# Substitutions in a minibinder against a DUF192 domain-containing protein

The target is a DUF192 domain-containing protein from *Methanococcus voltae*.

Target sequence: MSNSNKDCFEDNYYKILDDNILNNEFPKVTIFDNLMENNVKNDINNNKTLKINGKNFKVLYASNFVDRALGLMFRDINYDEALVFKYIFRKIHVHTCFMKYPIYIIFLNDDKVVDFTYLKPWSTYQSKEYSNMMVEFKDASLKN

Starting binder sequence: DEKVRLILFVAERLIPVFREVADENNDERIRAKIKALERLLDRLRNGDVSEEHQRAIHRAQESIVGDVFEVR

Predicted structure:
């Protein structure tokens, strides 16, 4: 009874992201904010979303001490969710220790993407540019 | 081994986080699991780098994380 009729679309989506990485290109990211004019609110006015290359992601903020320390270690998220960290401006160091899946990572300076990478488990990375936000999400093309 | 170094690096930095949660909630179950994890890390430092031991360290931390999210 699963709804997998979009599998071909998902494969193309992640192939494009991989091409972005290979070509040193950045995905297009749109951040929606309730402070924007014409603040259209419905039942999700406390829920934020991101759009990455046209795909909508539900934002999960790593806002508390524990969530920030653990990230995605020992835990999972859905393929339509993105974990978001906010920082003061810095080069951001990240690791994927104790993870069971790879992730895409977008680094932003406010609303501008400044770095983008794909990390396998047990890897480390430092953002190429100063950033104040990091966005992590899964590679759904690896479901099989 | 690079993976062993990363295991120690991460686990040593997570222990203070786990301890702060245990202390804030006065949770002796979490404290006991932290002590067990510390013993597993000592064995790793002393040369037991087997994959079985590394998996035990993984499971020990995963168990603590489960308790941490339970008590918030």
């Amino acid at each position: 009874m699963s709804n997998s009729n979009k599998d071909c679309f998902e494969d193309n989506y992640y192939k494009i992201l991989d091409d972005n990485i290979l070509n040193n290109e950045f995905p297009k990211v749109t951040i929606f904010d309730n402070l924007m004019e014409n603040n259209v609110k419905n039942d999700i006015n406390n829920n934020k979303t991101l759009k990455i290359n046209g795909k909508n992601f539900k934002v999960l903020y790593a806002s508390n001490f524990v969530d920030r320390a653990l990230g995605l270690m020992f835990r999972d998220i859905n393929y339509d969710e993105a974990l978001v960290f906010k920082y003061i401006f810095r080069k951001i160091h990240v690791h994927t220790c104790f993870m069971k899946y790879p992730i895409y990572i977008i680094f932003l300076n406010d609303d501008k993407v400044v770095d983008f990478t794909y990390l396998k488990p047990w890897s480390t990375y430092q953002s190429k540019e100063y950033s104040n936000m990091m966005v992590e999400f899964k590679d759904a093309s690896l479901k099989n | 081994d690079e993976k062993v170094r990363l295991i120690l690096f991460v686990a040593e930095r997570l222990i203070p986080v786990f301890r702060e949660v245990a202390d804030e909630n006065n949770d002796e179950r979490i404290r006991a699991k932290i002590k067990a994890l510390e013993r597993l890390l000592d064995r790793l430092r002393n040369g037991d780098v087997s994959e079985e031991h590394q998996r035990a360290i993984h499971r020990a931390q995963e168990s603590i994380v489960g308790d941490v999210f339970e008590v918030r």

All structures and binding outcomes here are computed predictions, with no experimental measurements behind them.

## L6→F

L6→F is predicted to be unfavorable for binding. In the parent, L6 on helix 1 rests against target C97 and W122, whereas the variant cannot be placed reliably. A rigid aromatic ring may fit this site poorly. L6 is retained.

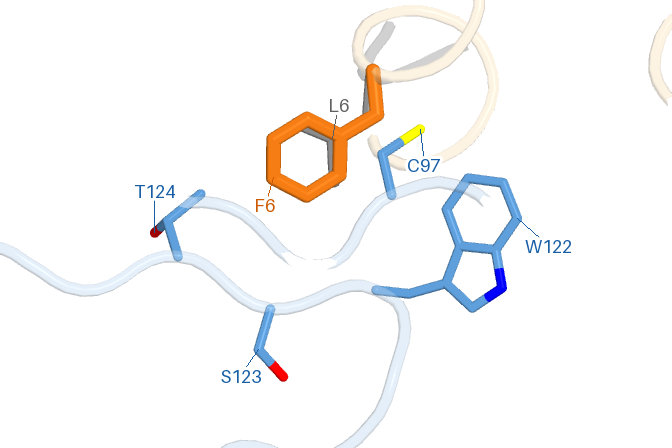
L6→F, with the old side chain in gray, the new one in orange and target C97, W122, S123 and T124 in blue. Dashes in these pictures mark polar contacts in a single prediction; the description keeps to bonds found in a majority of the models.

## I7→V/V17→I

If the binder undergoes I7→V/V17→I, the complex is expected to form far less readily. On helix 1, I7 contacts target F98 and W122, and V17 contacts target F65 and A69. The variant has no dependable binding mode, and the two effects cannot be separated. Neither substitution is kept.

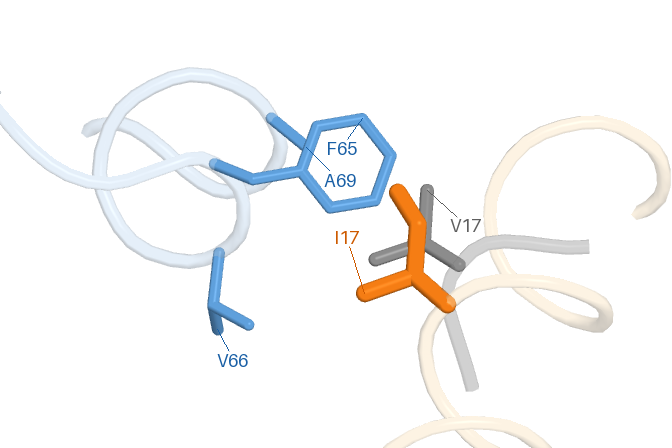
V17→I beside target F65, V66 and A69.

## H58→T

In this model, H58→T appears to leave the binder better at binding the target. H58 on helix 3 touches target F74 and F98; threonine touches only F98. Elsewhere, binder V17 gains target V66, while binder L6 loses target W122. The smaller side chain may let the helices settle more comfortably. This design becomes the parent.

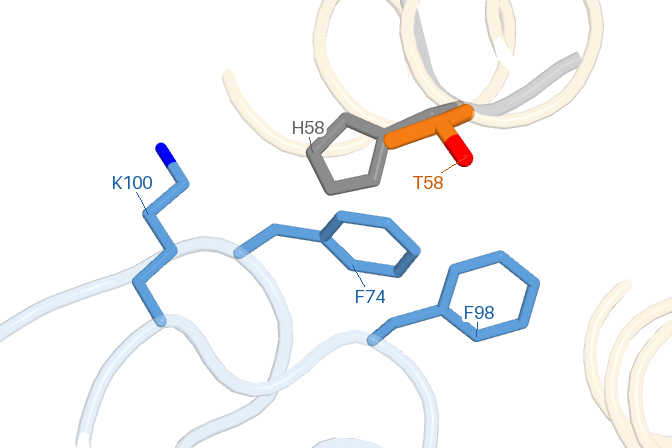
H58→T beside target F74, F98 and K100.

## V17→L/E62→N

Between V17→L/E62→N and the parent, the predicted advantage lies heavily with the parent. There, V17 meets target F65, V66 and A69, while E62 on helix 3 lies against target F74 and forms a salt bridge with target K100. The variant finds no reliable placement. Crowding by leucine or loss of the charge could be responsible, and both substitutions are dropped.

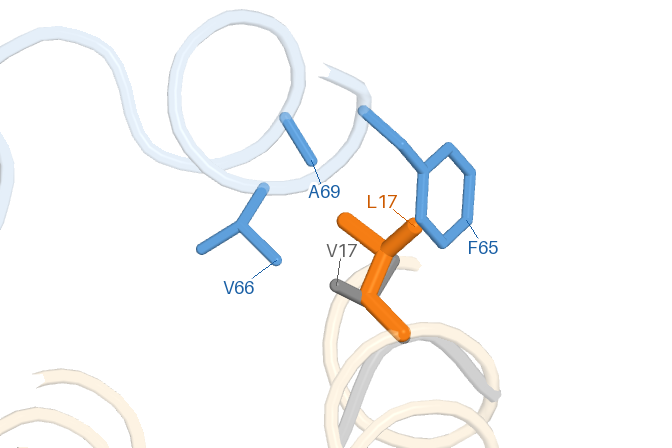
V17→L laid onto the parent's pose, beside target F65, V66 and A69.

## L6→M

The effect of L6→M is to boost predicted binding. In this parent, L6 contacts target C97 and T124; methionine keeps C97 and exchanges T124 for W122. A salt bridge between binder R72 and target D67 is lost. The flexible, unbranched chain plausibly follows this surface better than leucine or phenylalanine. M6 is carried forward.

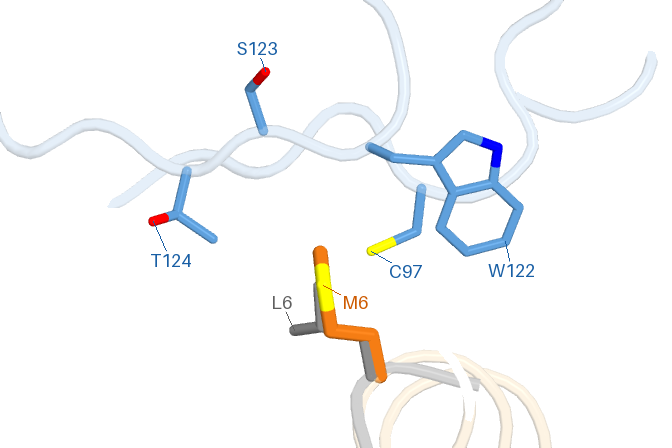
L6→M beside target C97, W122, S123 and T124.

## K3→R

K3→R has essentially no effect on computed binding. Either side chain lies against target W122 from the start of helix 1, suggesting that the two long, positive residues serve equally well. Binder R72 regains its salt bridge with target D67 without evident benefit. K3 stays.

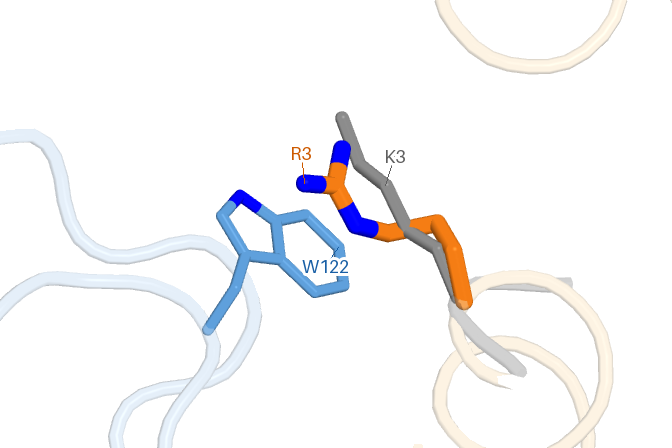
K3→R beside target W122.

## A11→S

With A11→S, the complex is predicted to form much less readily. A11 on helix 1 has no persistent target contact, yet the variant lacks a trustworthy pose, so interface contacts do not explain the result. Serine, being more polar and less helix-favoring, may disturb the binder's own fold. A11 is retained.

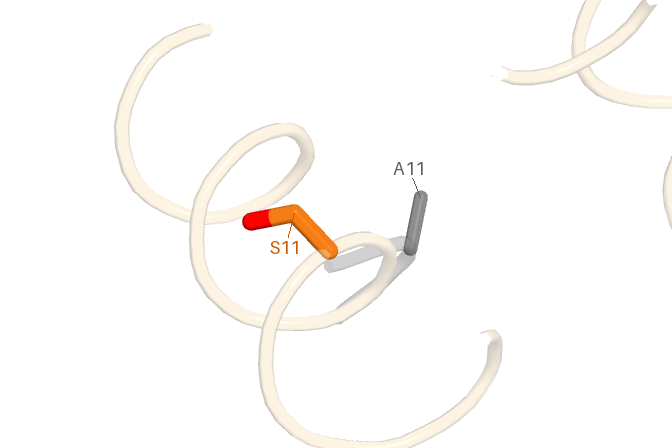
A11→S laid onto the parent's pose, with no target residue near enough to draw.

## I7→W/Q61→L

In this model, I7→W/Q61→L appears to leave the binder far worse at binding. W7 still meets target F98 and W122, and L61 on helix 3 still meets target F74 and F98. Binder T58 loses target F98, binder M6 gains target S123, and binder R72 pairs with target D67 but approaches the like-charged target R75. Tryptophan's bulk may shift the interface, although neither substitution is tested alone. The parent is unchanged.

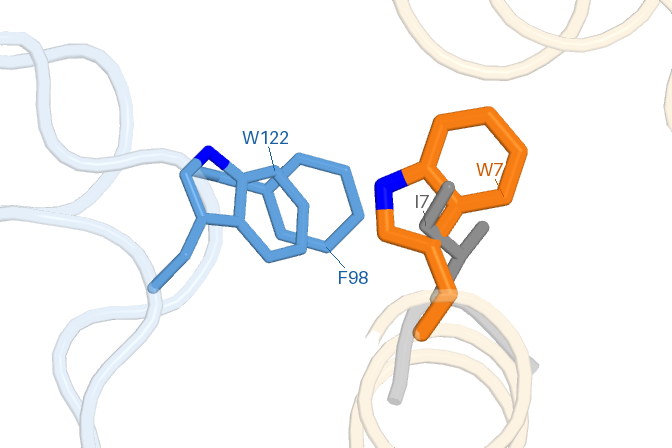
I7→W beside target F98 and W122.

## E20→Q/Q61→L

Comparing E20→Q/Q61→L with the parent gives the predicted advantage to the variant. Q20 on helix 1 retains target F65, and L61 retains target F74 and F98. Binder M6 additionally reaches target S123, and binder V21 reaches target F65. Leucine may suit the aromatic pair better than polar glutamine, but removing the charge at position 20 could also contribute. The result suggests that L61 alone does not account for the preceding loss. Both substitutions enter the parent.

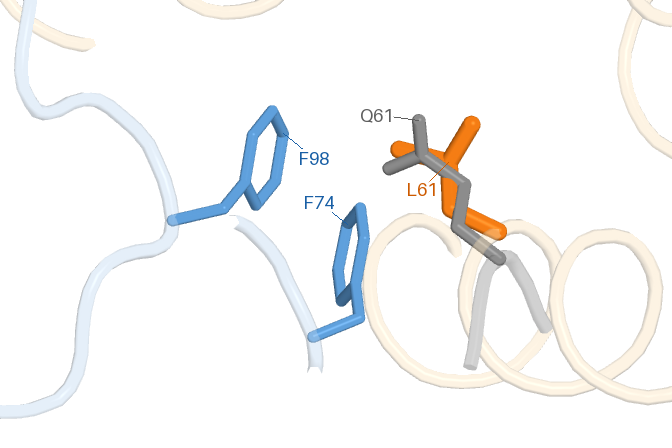
Q61→L beside target F74 and F98.

## K3→Y/M6→F

What K3→Y/M6→F does is sharply reduce predicted binding. Y3 keeps target W122, while F6 adds target H95 and T124 to methionine's partners C97, W122 and S123. Wider contact therefore need not mean a better fit. The loss agrees with that of L6→F, although tyrosine may share the blame. Neither is kept.

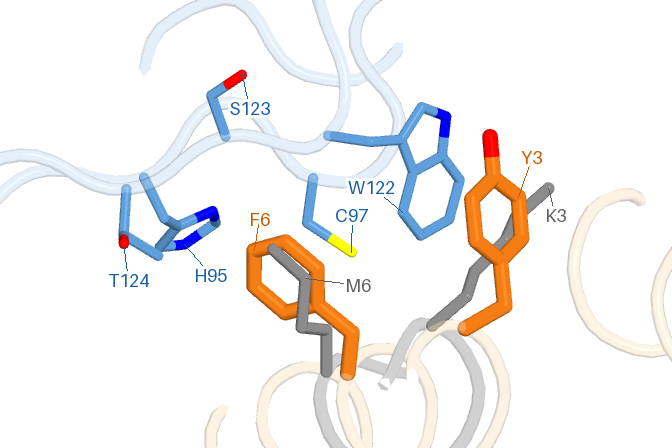
K3→Y/M6→F beside target H95, C97, W122, S123 and T124.

## F69→S

F69→S is about neutral for modelled binding. F69 on helix 3 leans on target L70 and R75, whereas serine makes no lasting contact. Binder V68 also loses target V66, while binder R72 gains a hydrogen bond to target N64. The ring may be dispensable, or the new bond may compensate. The parent keeps F69.

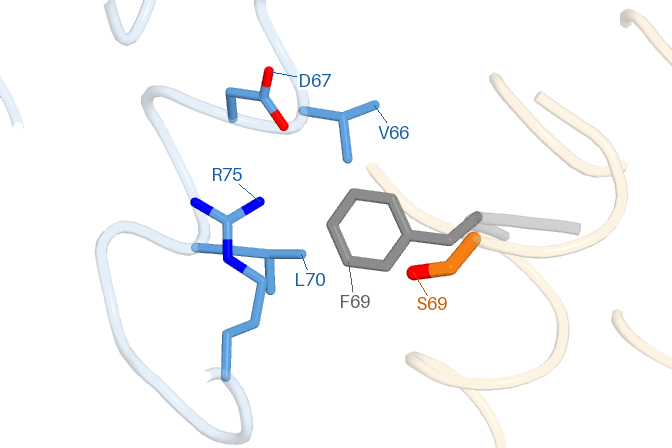
F69→S beside target V66, D67, L70 and R75.

## L61→K

If the binder undergoes L61→K, its complex is expected to form far less readily. L61 sits against target F74 and F98, and with lysine no convincing bound arrangement emerges. Burying a charge against these nonpolar rings is probably costly. L61 stays.

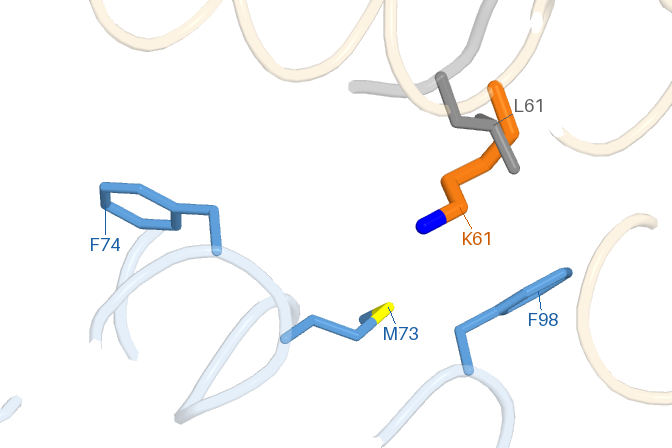
L61→K beside target M73, F74 and F98.

## I7→V/F18→S

As modelled, I7→V/F18→S leaves the binder much worse at binding. V7 preserves the contacts with target F98 and W122. F18 on helix 1 only grazes target L70, and serine has no stable contact. Binder M6 loses target S123, and binder V21 loses target F65. Both designs containing V7 fare badly, hinting that valine is too short, but losing F18 could also loosen the binder's core. The parent stands.

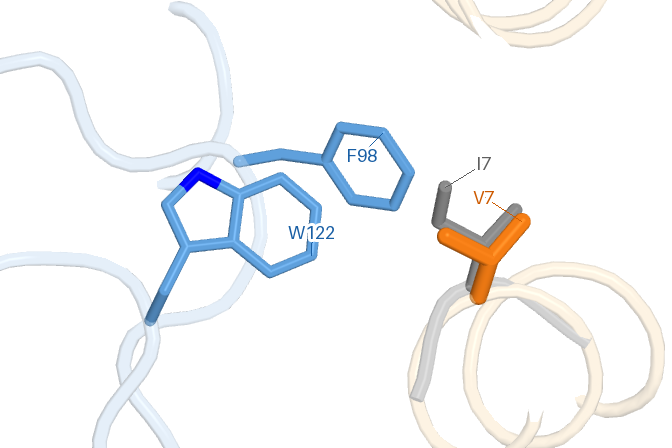
I7→V beside target F98 and W122.

## F18→I/E24→M

Against F18→I/E24→M, the parent holds a large predicted advantage. On helix 1, F18 and E24 merely brush target L70 and F65, respectively, and neither replacement holds a contact. Binder V68 loses target V66. These small changes hardly explain the loss; altered packing within the binder is one possibility. Both substitutions are dropped.

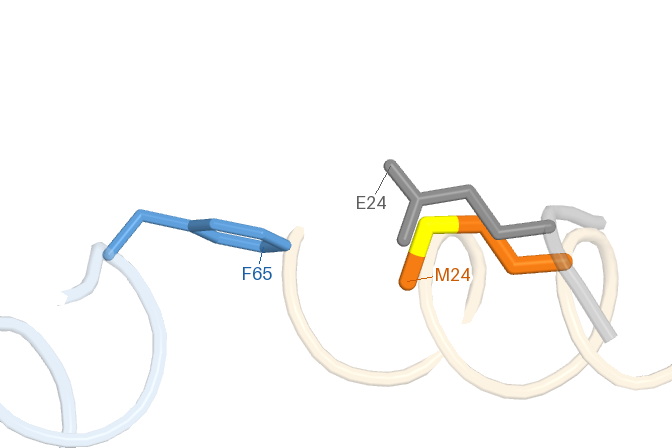
E24→M beside target F65.

## L61→V

In essence, L61→V reduces predicted binding. Valine still touches target F74 and F98, and binder T58 gains F74. However, binder I7, V10 and L14 lose target F98, M73 and L70, respectively. The shorter, β-branched residue may draw helix 3 inward at the expense of helix 1. L61 is retained.

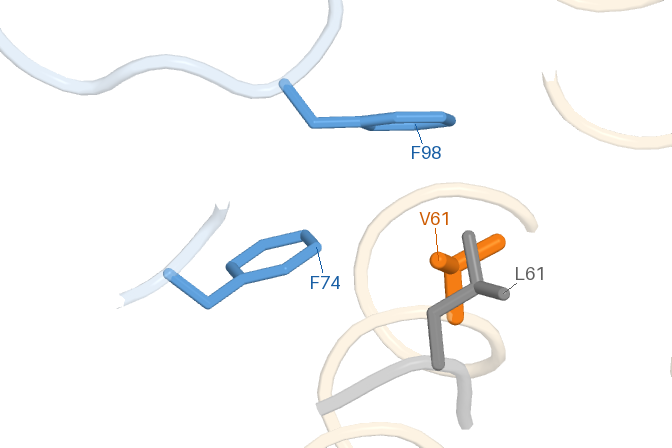
L61→V beside target F74 and F98.

## V65→Q

V65→Q is computed to be unfavorable for binding. On helix 3, both residues contact target L70 and F74, and binder F18 now also settles against L70. With these partners preserved, the likely cost is placing a polar amide on a hydrophobic patch. The binder keeps V65.

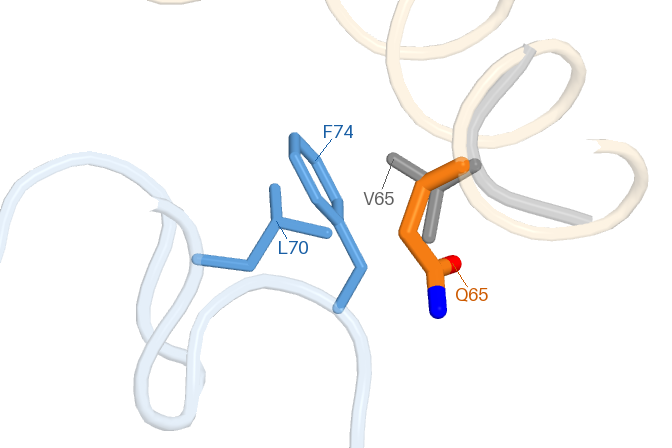
V65→Q beside target L70 and F74.

## E62→L

With E62→L, the complex is predicted to form less readily. Leucine maintains the contact with target F74 but cannot make glutamate's salt bridge to target K100. The charge pair therefore seems worth more here than added hydrophobicity. E62 stays.

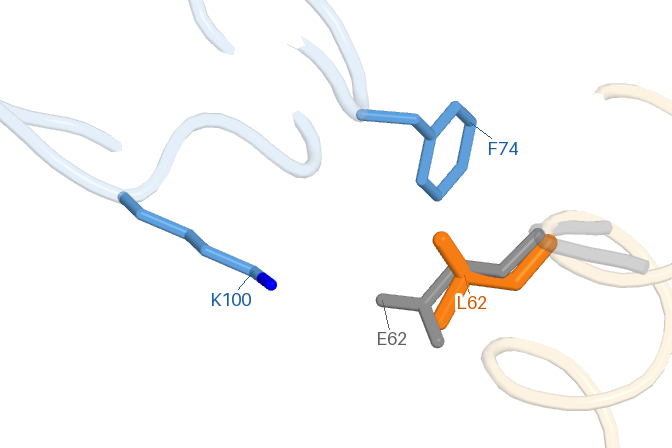
E62→L beside target F74 and K100.

## R72→L

In this model, R72→L appears to leave the binder no better or worse at binding. The parent's C-terminal R72 has no consistent target partner, whereas leucine reaches target V66. A contact from a presumably mobile chain end may add little. The substitution is not adopted.

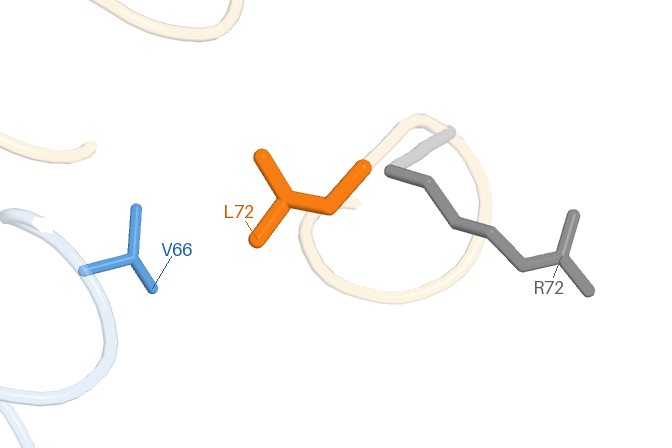
R72→L beside target V66.

## Final design: L6→M/E20→Q/H58→T/Q61→L

The best design is predicted to bind far better than the starting binder, and its interface is modelled with confidence.

Final sequence: DEKVRMILFVAERLIPVFRQVADENNDERIRAKIKALERLLDRLRNGDVSEEHQRAITRALESIVGDVFEVR

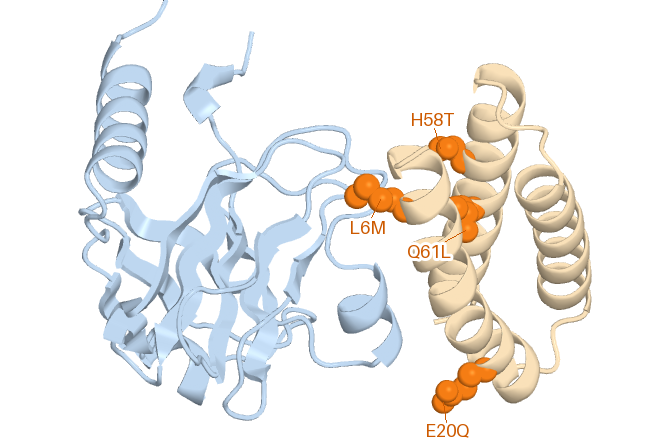
The final complex, with the target in pale blue, the binder in pale orange and side chains that differ from the start as orange spheres.

## What the target wants from a binder

The predictions favor a largely nonpolar face on binder helices 1 and 3. On helix 1, K3, M6 and I7 gather around target W122; V10 meets target M73, H95, C97 and F98; and L14, V17, Q20 and V21 cover the target helix bearing F65, A69 and L70. Flexible methionine is preferred at position 6, and lysine or arginine serves at position 3. Binder V10 and L14 are never varied, so their preferences remain unknown.

On helix 3, the patch formed by target L70, F74 and F98 favors a small threonine at binder position 58, leucine at 61 and nonpolar valine at 65, with glutamate at 62 to pair with target K100. The gain from binder L61 over glutamine is not separated from that of Q20. Binder positions 69 and 72 tolerate the substitutions tried.

The predictions argue against phenylalanine at binder position 6, lysine or valine at 61, glutamine at 65 and loss of the charge at 62. Changes at 7, 17, 18 and 24 fare badly, although only in paired substitutions. Binder A11 is best preserved despite lacking a lasting target contact, perhaps because it supports the fold that presents the interface.